# Shaping a minibinder against a Bacillus DUF4358 protein

The binder covered a surface of the DUF4358 domain-containing protein from the Bacillus cereus group where an acidic loop lay beside a helix bearing basic and hydrophobic side chains. A second helix bordered the site.

Target sequence: MKKVSILLITVCFFLTGCGEDPENTISNIASTIEKNTGIQNLHTLSLENAKKQFKISEEEVETFVVRTTYTDADLTEYGVFYVNDEKYLKDVKSKIKKHTQEVASRMKKVDNSYYDIAKEAVIKEKDNYIFYSIAENQEAMKTVFLGYFDQEQPKDK

Starting minibinder, 63 residues: MTEEMREKIKQAAREALEEQGGSDDPDYDAIYEKVLEKLGDDVTIEDKVALAQFVYYGLRYNQ

Co-folded model of the target and the binder:
Amino acid sequence: MKKVSILLITVCFFLTGCGEDPENTISNIASTIEKNTGIQNLHTLSLENAKKQFKISEEEVETFVVRTTYTDADLTEYGVFYVNDEKYLKDVKSKIKKHTQEVASRMKKVDNSYYDIAKEAVIKEKDNYIFYSIAENQEAMKTVFLGYFDQEQPKDK
Amino acid sequence: MTEEMREKIKQAAREALEEQGGSDDPDYDAIYEKVLEKLGDDVTIEDKVALAQFVYYGLRYNQ
Repeated sequence: MKKVSILLITVCFFLTGCGEDPENTISNIASTIEKNTGIQNLHTLSLENAKKQFKISEEEVETFVVRTTYTDADLTEYGVFYVNDEKYLKDVKSKIKKHTQEVASRMKKVDNSYYDIAKEAVIKEKDNYIFYSIAENQEAMKTVFLGYFDQEQPKDK
Repeated sequence: MTEEMREKIKQAAREALEEQGGSDDPDYDAIYEKVLEKLGDDVTIEDKVALAQFVYYGLRYNQ
């Protein structure tokens, strides 16, 4: 009597493909960035402080990470944001850009080499994810981010 | 940068914030400049970066 209902459930097409939870994707990207670059002593900015810093709303972004050395003598930070709907992509990118410009403005008072690092901040969008970084090796971080999405899971396309 | 300098930066920055009287909108640029003056002539570029990071993020966001 209980057999028919069980068979109807068994066909979950592409079970492996539904593992693209934004939270897991962001965690994997962050872990890979820090392993590949060897950066240490980063701290996760709290949800409350990240929302203040970027002035983003929960309607725009629910899932993100920001890693920073804000309390140390090092100018290294990056973040990965999953934007809830592509209609918010431009607004979220603009808010991230404003943050990087504020960092550059502050570093101009400190030292020209730190100003140059912040001025050359990376901001990249892929598949409703936005990555940003301010770091000496920000191009290496960008490569990790983009490479995560450029791997062809079904290769034949 | 030494732990002694890091604590000196933090303490001076907190004192400068208090001197502004508990405003909801502190003048963080003024705090930066005041602490920089207090630290004197031996301030390195590394010390200035740490000061800026603490003033503009640590104080502002309670980090």

All structures and outcomes here were computed, and none was checked by experiment. Each variant made one change to the working design, the best binder up to that point, and was compared with it.

## 1. Gln53Asp

Gln53Asp was predicted to destabilize the complex greatly. Binder Gln53, in helix 3, had rested against target Tyr70 and hydrogen-bonded to the backbone of target Asp74. The variant could not be placed reliably. Aspartate is shorter and lacks glutamine's hydrogen-bond donor, and its charge probably suited the acidic loop poorly.

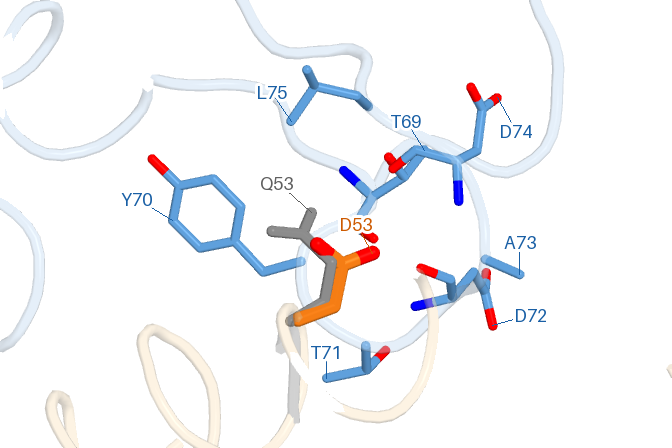
Gln53Asp laid onto the earlier pose, with the old side chain gray, the new one orange, and target residues, including Tyr70 and Asp74, blue. In every panel, a dashed line is a polar contact in that particular model; the text follows the consensus of the predictions, so the two can differ.

## 2. Phe54Pro

Predicted affinity decreased sharply with Phe54Pro. The phenylalanine had only grazed target Tyr70, yet no dependable binding arrangement remained. Proline lacks the backbone NH that a helix needs, so it probably distorted helix 3.

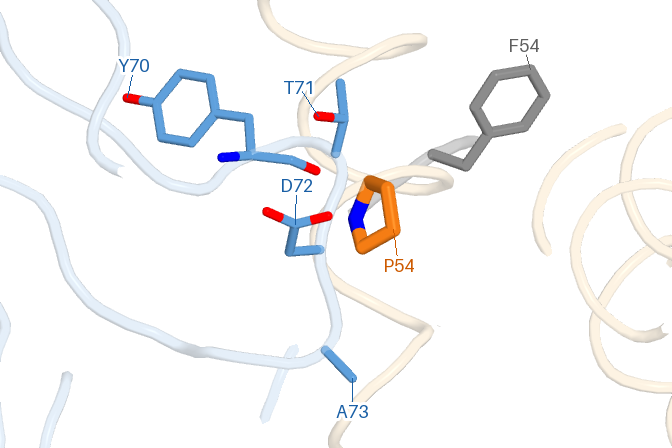
Phe54Pro laid onto the earlier pose, near target Tyr70 and Thr71.

## 3. Ala50Asp

Ala50Asp left predicted affinity about the same. Alanine in helix 3 had touched target Ala73; aspartate also reached Thr71 and Asp72 and hydrogen-bonded to the Ala73 backbone. Binder Tyr61 gained a hydrogen bond to target Gln53, while the binder's own Gln53 lost its bond to target Asp74, perhaps cancelling the gains.

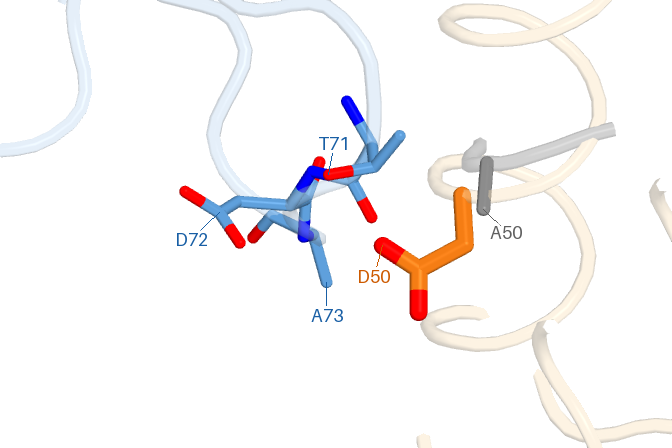
Ala50Asp beside target Thr71, Asp72 and Ala73.

## 4. Ala50Val

The predicted effect of Ala50Val was neutral. Valine met target Ala73 just as alanine had, and its extra hydrophobic bulk found no new partner.

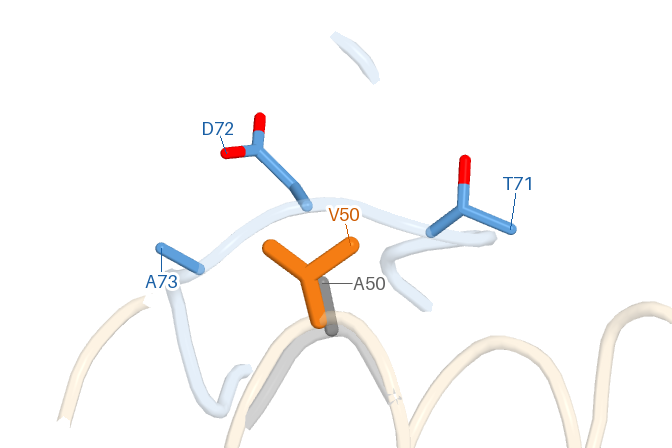
Ala50Val with target Thr71, Asp72 and Ala73.

## 5. Gln53Glu

Gln53Glu was predicted to impair binding. The contacts with target Tyr70 and Asp74 gave way to an uncertain pose. Glutamate matches glutamine in length, which suggests that the negative charge or the missing donor was the difficulty.

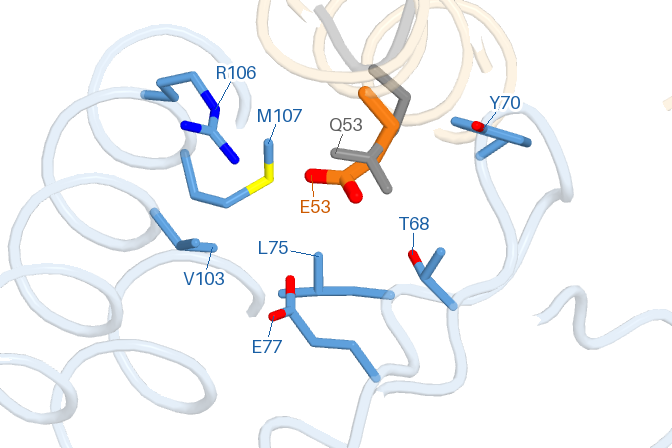
Gln53Glu among target Tyr70, Glu77 and Arg106.

## 6. Gln53His

Gln53His had a negative predicted effect. Histidine preserved glutamine's contacts with target Tyr70 and Asp74, and added packing against Thr69 and a hydrogen bond to its backbone. These contacts did not explain the decline.

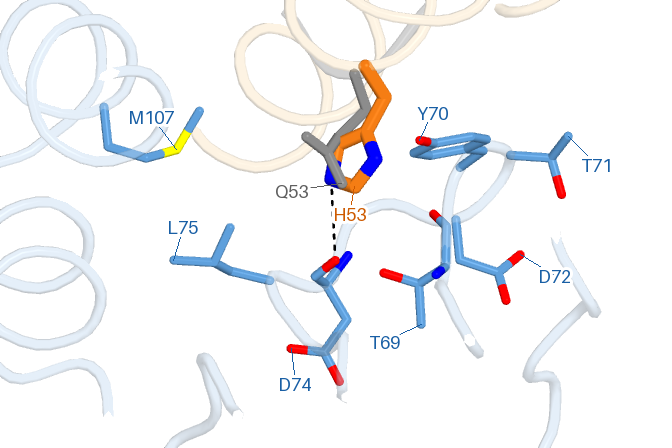
Gln53His near target Thr69, Tyr70 and Asp74.

## 7. Ala50Glu

With Ala50Glu, predicted binding was essentially unchanged. The side chain's contact shifted from target Ala73 to Thr71 and Asp72, and binder Gln53 also reached Thr71. However, binder Arg6, in helix 1, lost its salt bridge to target Asp72, possibly offsetting the added packing.

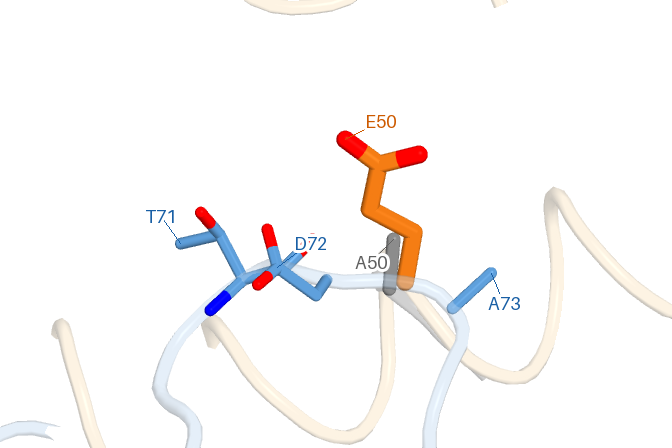
Ala50Glu alongside target Thr71, Asp72 and Ala73.

## 8. Tyr56His

Tyr56His was predicted neither to improve nor to impair binding. Both rings lay against target Arg106 from helix 3, and histidine added a hydrogen bond to it. Binder Gln53 switched its hydrogen bond from target Asp74 to Arg106, while binder Tyr61 lost its packing against target Asn49. Either ring seemed adequate beside the flat guanidinium group.

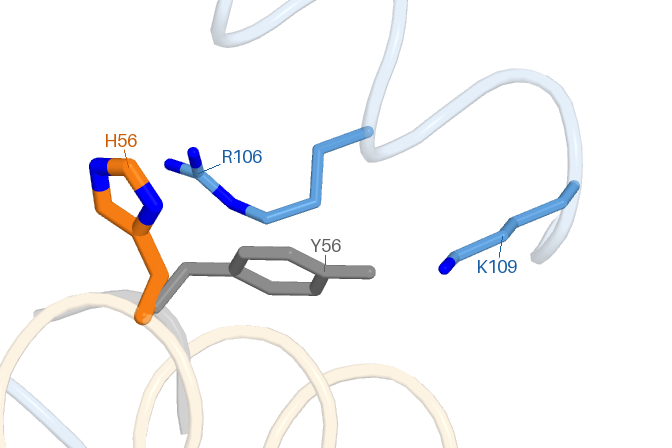
Tyr56His with target Arg106 and Lys109.

## 9. Gln53Trp

Predicted affinity held steady with Gln53Trp. Tryptophan retained glutamine's contacts, hydrogen-bonded to target Thr69, and spread across Ala73, Asp74, Leu75, Glu77, Val103 and Met107.

Elsewhere, binder Lys10 took over from Arg6 in the salt bridge to target Asp72, and both bonded to the loop's backbone. Binder Glu46 and Val49 lost contact with target Ala73. The large ring apparently fitted by rearranging the interface, with no net benefit.

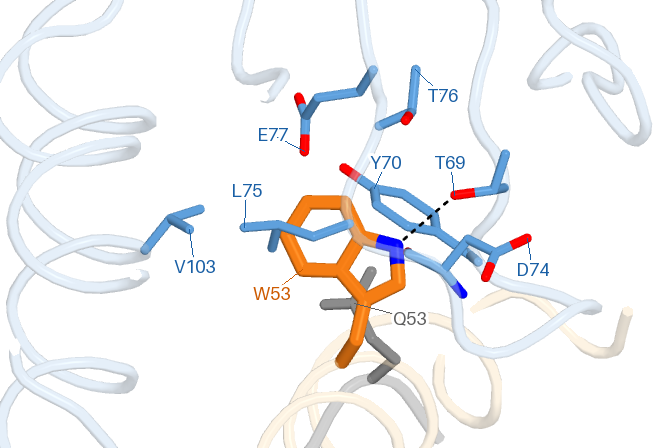
Gln53Trp amid target Thr69, Tyr70, Leu75 and Val103.

## 10. Ala52Pro

Ala52Pro was predicted to impair binding severely. Alanine had made only glancing contact with target Met107, and the variant had no trustworthy placement. As at position 54, proline probably disrupted helix 3, which carried most of the interface.

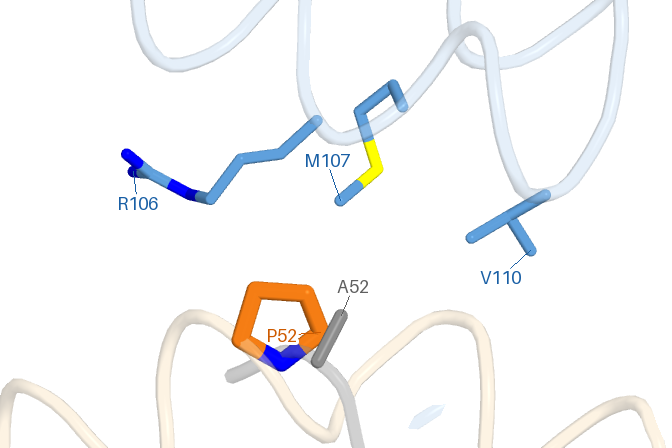
Ala52Pro near target Arg106, Met107 and Val110.

## 11. Phe54Met

Phe54Met made no appreciable difference to predicted affinity. Methionine brushed target Tyr70 as lightly as phenylalanine had, suggesting that the aromatic ring was dispensable.

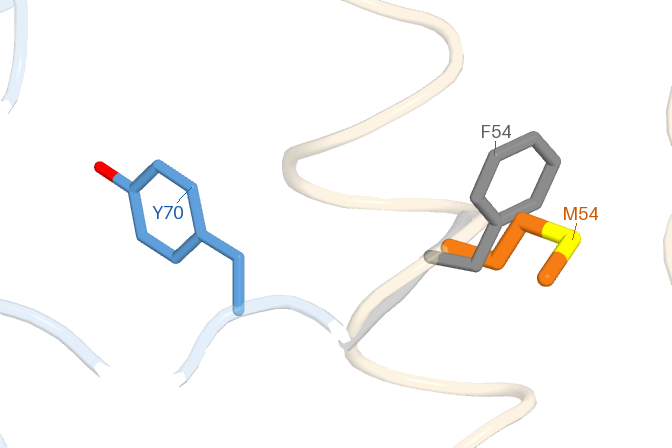
Phe54Met beside target Tyr70.

## 12. Phe54His

For Phe54His, the predicted effect was negligible. Histidine leaned on target Thr71 in place of the faint Tyr70 contact. This position appeared to accept polar as well as hydrophobic side chains, provided that they allowed a helix.

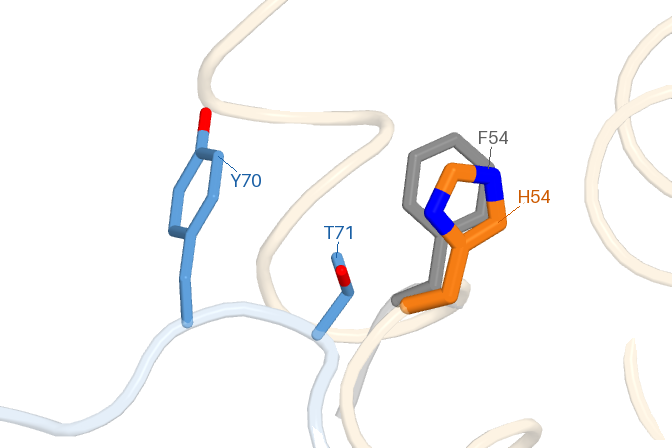
Phe54His with target Tyr70 and Thr71.

## 13. Lys48Phe

Lys48Phe had a strongly negative predicted effect. This helix 3 lysine had scarcely reached target Val110, but with phenylalanine the binder found no convincing pose. So slight a contact did not account for the loss; the lysine's charge or flexibility may have mattered.

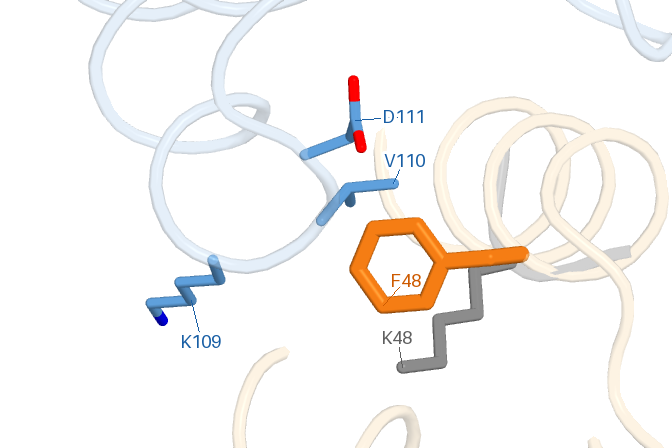
Lys48Phe laid onto the earlier pose, near target Lys109, Val110 and Asp111.

## 14. Ile45Phe

Predicted affinity decreased steeply with Ile45Phe. Isoleucine, early in helix 3, had nestled against target Asp111 and Tyr114, whereas the variant's placement was uncertain. A larger, rigid ring may not have fitted that space. The starting sequence remained the working design.

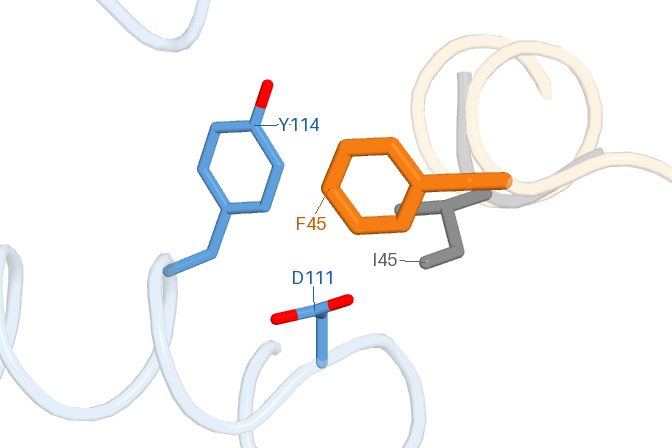
Ile45Phe beside target Asp111 and Tyr114.

## 15. Ala52Met

Ala52Met was predicted to stabilize the complex greatly and was carried forward. Where alanine had hardly reached target Met107, methionine lay against Arg106, Met107, Lys109 and Val110. Its flexible, nonpolar chain probably filled space among the hydrophobic residues and the aliphatic stems of the basic ones while, unlike proline, supporting the helix. Binder Tyr61 also gained a hydrogen bond to target Gln53.

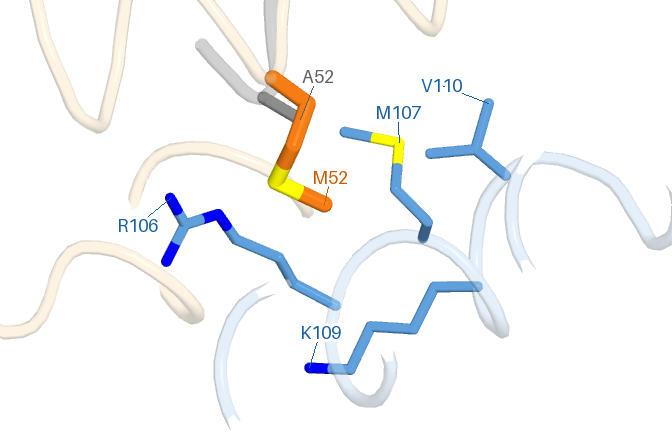
Ala52Met among target Arg106, Met107, Lys109 and Val110.

## 16. Lys48Leu

Lys48Leu, made on the working design containing Met52, was predicted to impair binding greatly. Leucine packed more fully against target Val110 than lysine had. Binder Tyr57 gained packing against target His99, and binder Arg60 no longer sat near the like-charged target Arg106, but binder Tyr61 lost its hydrogen bond to target Gln53.

These shifts did not explain so large a decline. Both hydrophobic replacements fared badly, so lysine's charge may have contributed. Lysine was retained.

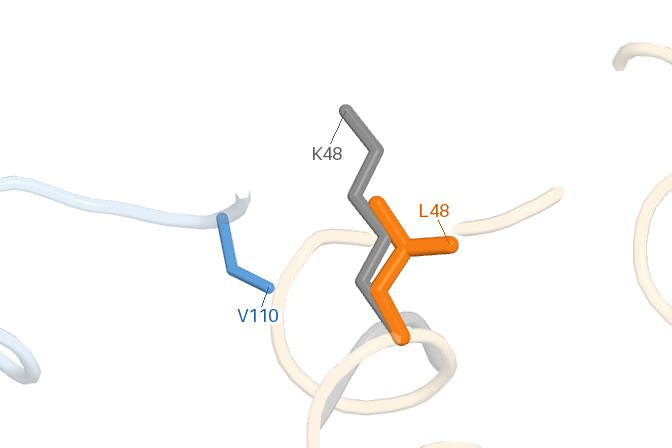
Lys48Leu next to target Val110.

## 17. Tyr61Glu

Predicted affinity increased greatly with Tyr61Glu, which joined Met52 in the working design. At the end of helix 3, tyrosine had touched target Leu45 and Asn49 and hydrogen-bonded to target Gln53. Glutamate gave up that bond but extended the packing to target Ser46 and Tyr70. It also hydrogen-bonded to Asn49 and to both the backbone and side chain of Ser46, a cluster of donors that probably suited a carboxylate.

Elsewhere, binder Glu33 gained a salt bridge to target Lys109, binder Lys48 settled against target Val110, and binder Ala50 moved from target Ala73 to Asp72. Binder Met52 lost its contacts with target Lys109 and Val110.

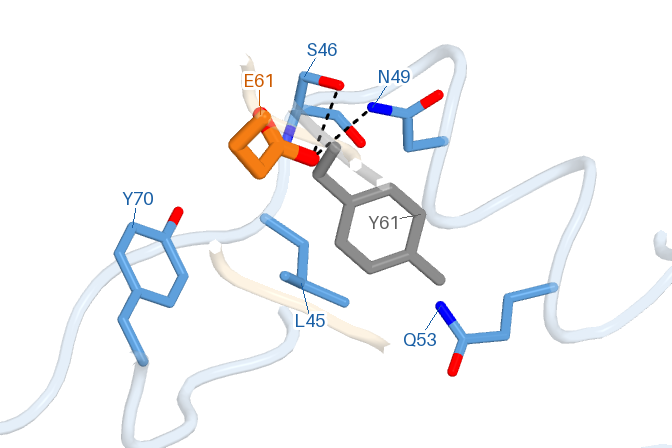
Tyr61Glu with target Leu45, Ser46, Asn49, Gln53 and Tyr70.

## What this target wants from a binder

The best design combined Ala52Met and Tyr61Glu, and its predicted binding was far better than that of the start.

Final sequence: MTEEMREKIKQAAREALEEQGGSDDPDYDAIYEKVLEKLGDDVTIEDKVALMQFVYYGLRENQ

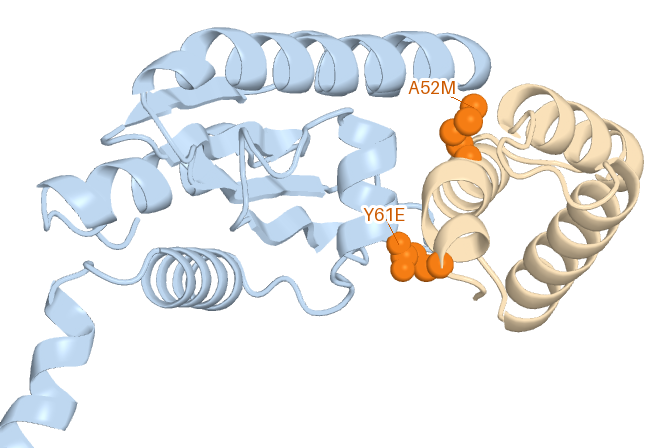
The final complex, with the target pale blue, the binder pale orange, and the changed side chains, Met52 and Glu61, as orange spheres.

The predictions favored an intact helix 3 with a flexible hydrophobic residue at position 52, against target Arg106 and Met107, and a carboxylate at 61, facing target Ser46 and Asn49. In the final model, binder Ile45 and Val49 covered target Tyr114, binder Gln53 hydrogen-bonded to target Thr68 and Thr69, and binder Tyr57 bonded to target Glu77, His99 and Arg106. The other helices supplied complementary charges, pairing binder Arg6 with target Asp72, and binder Asp29 and Glu33 with target Lys109. These charged residues, like Val49 and Tyr57, were never varied.

The predictions also favored keeping isoleucine at binder position 45, lysine at 48, and glutamine or tryptophan at 53. Positions 50, 54 and 56 accepted substitutions without gain. They disfavored proline within helix 3, phenylalanine at 45, hydrophobic replacements at 48, and acidic residues or histidine at 53, and additional contacts alone did not ensure better predicted binding.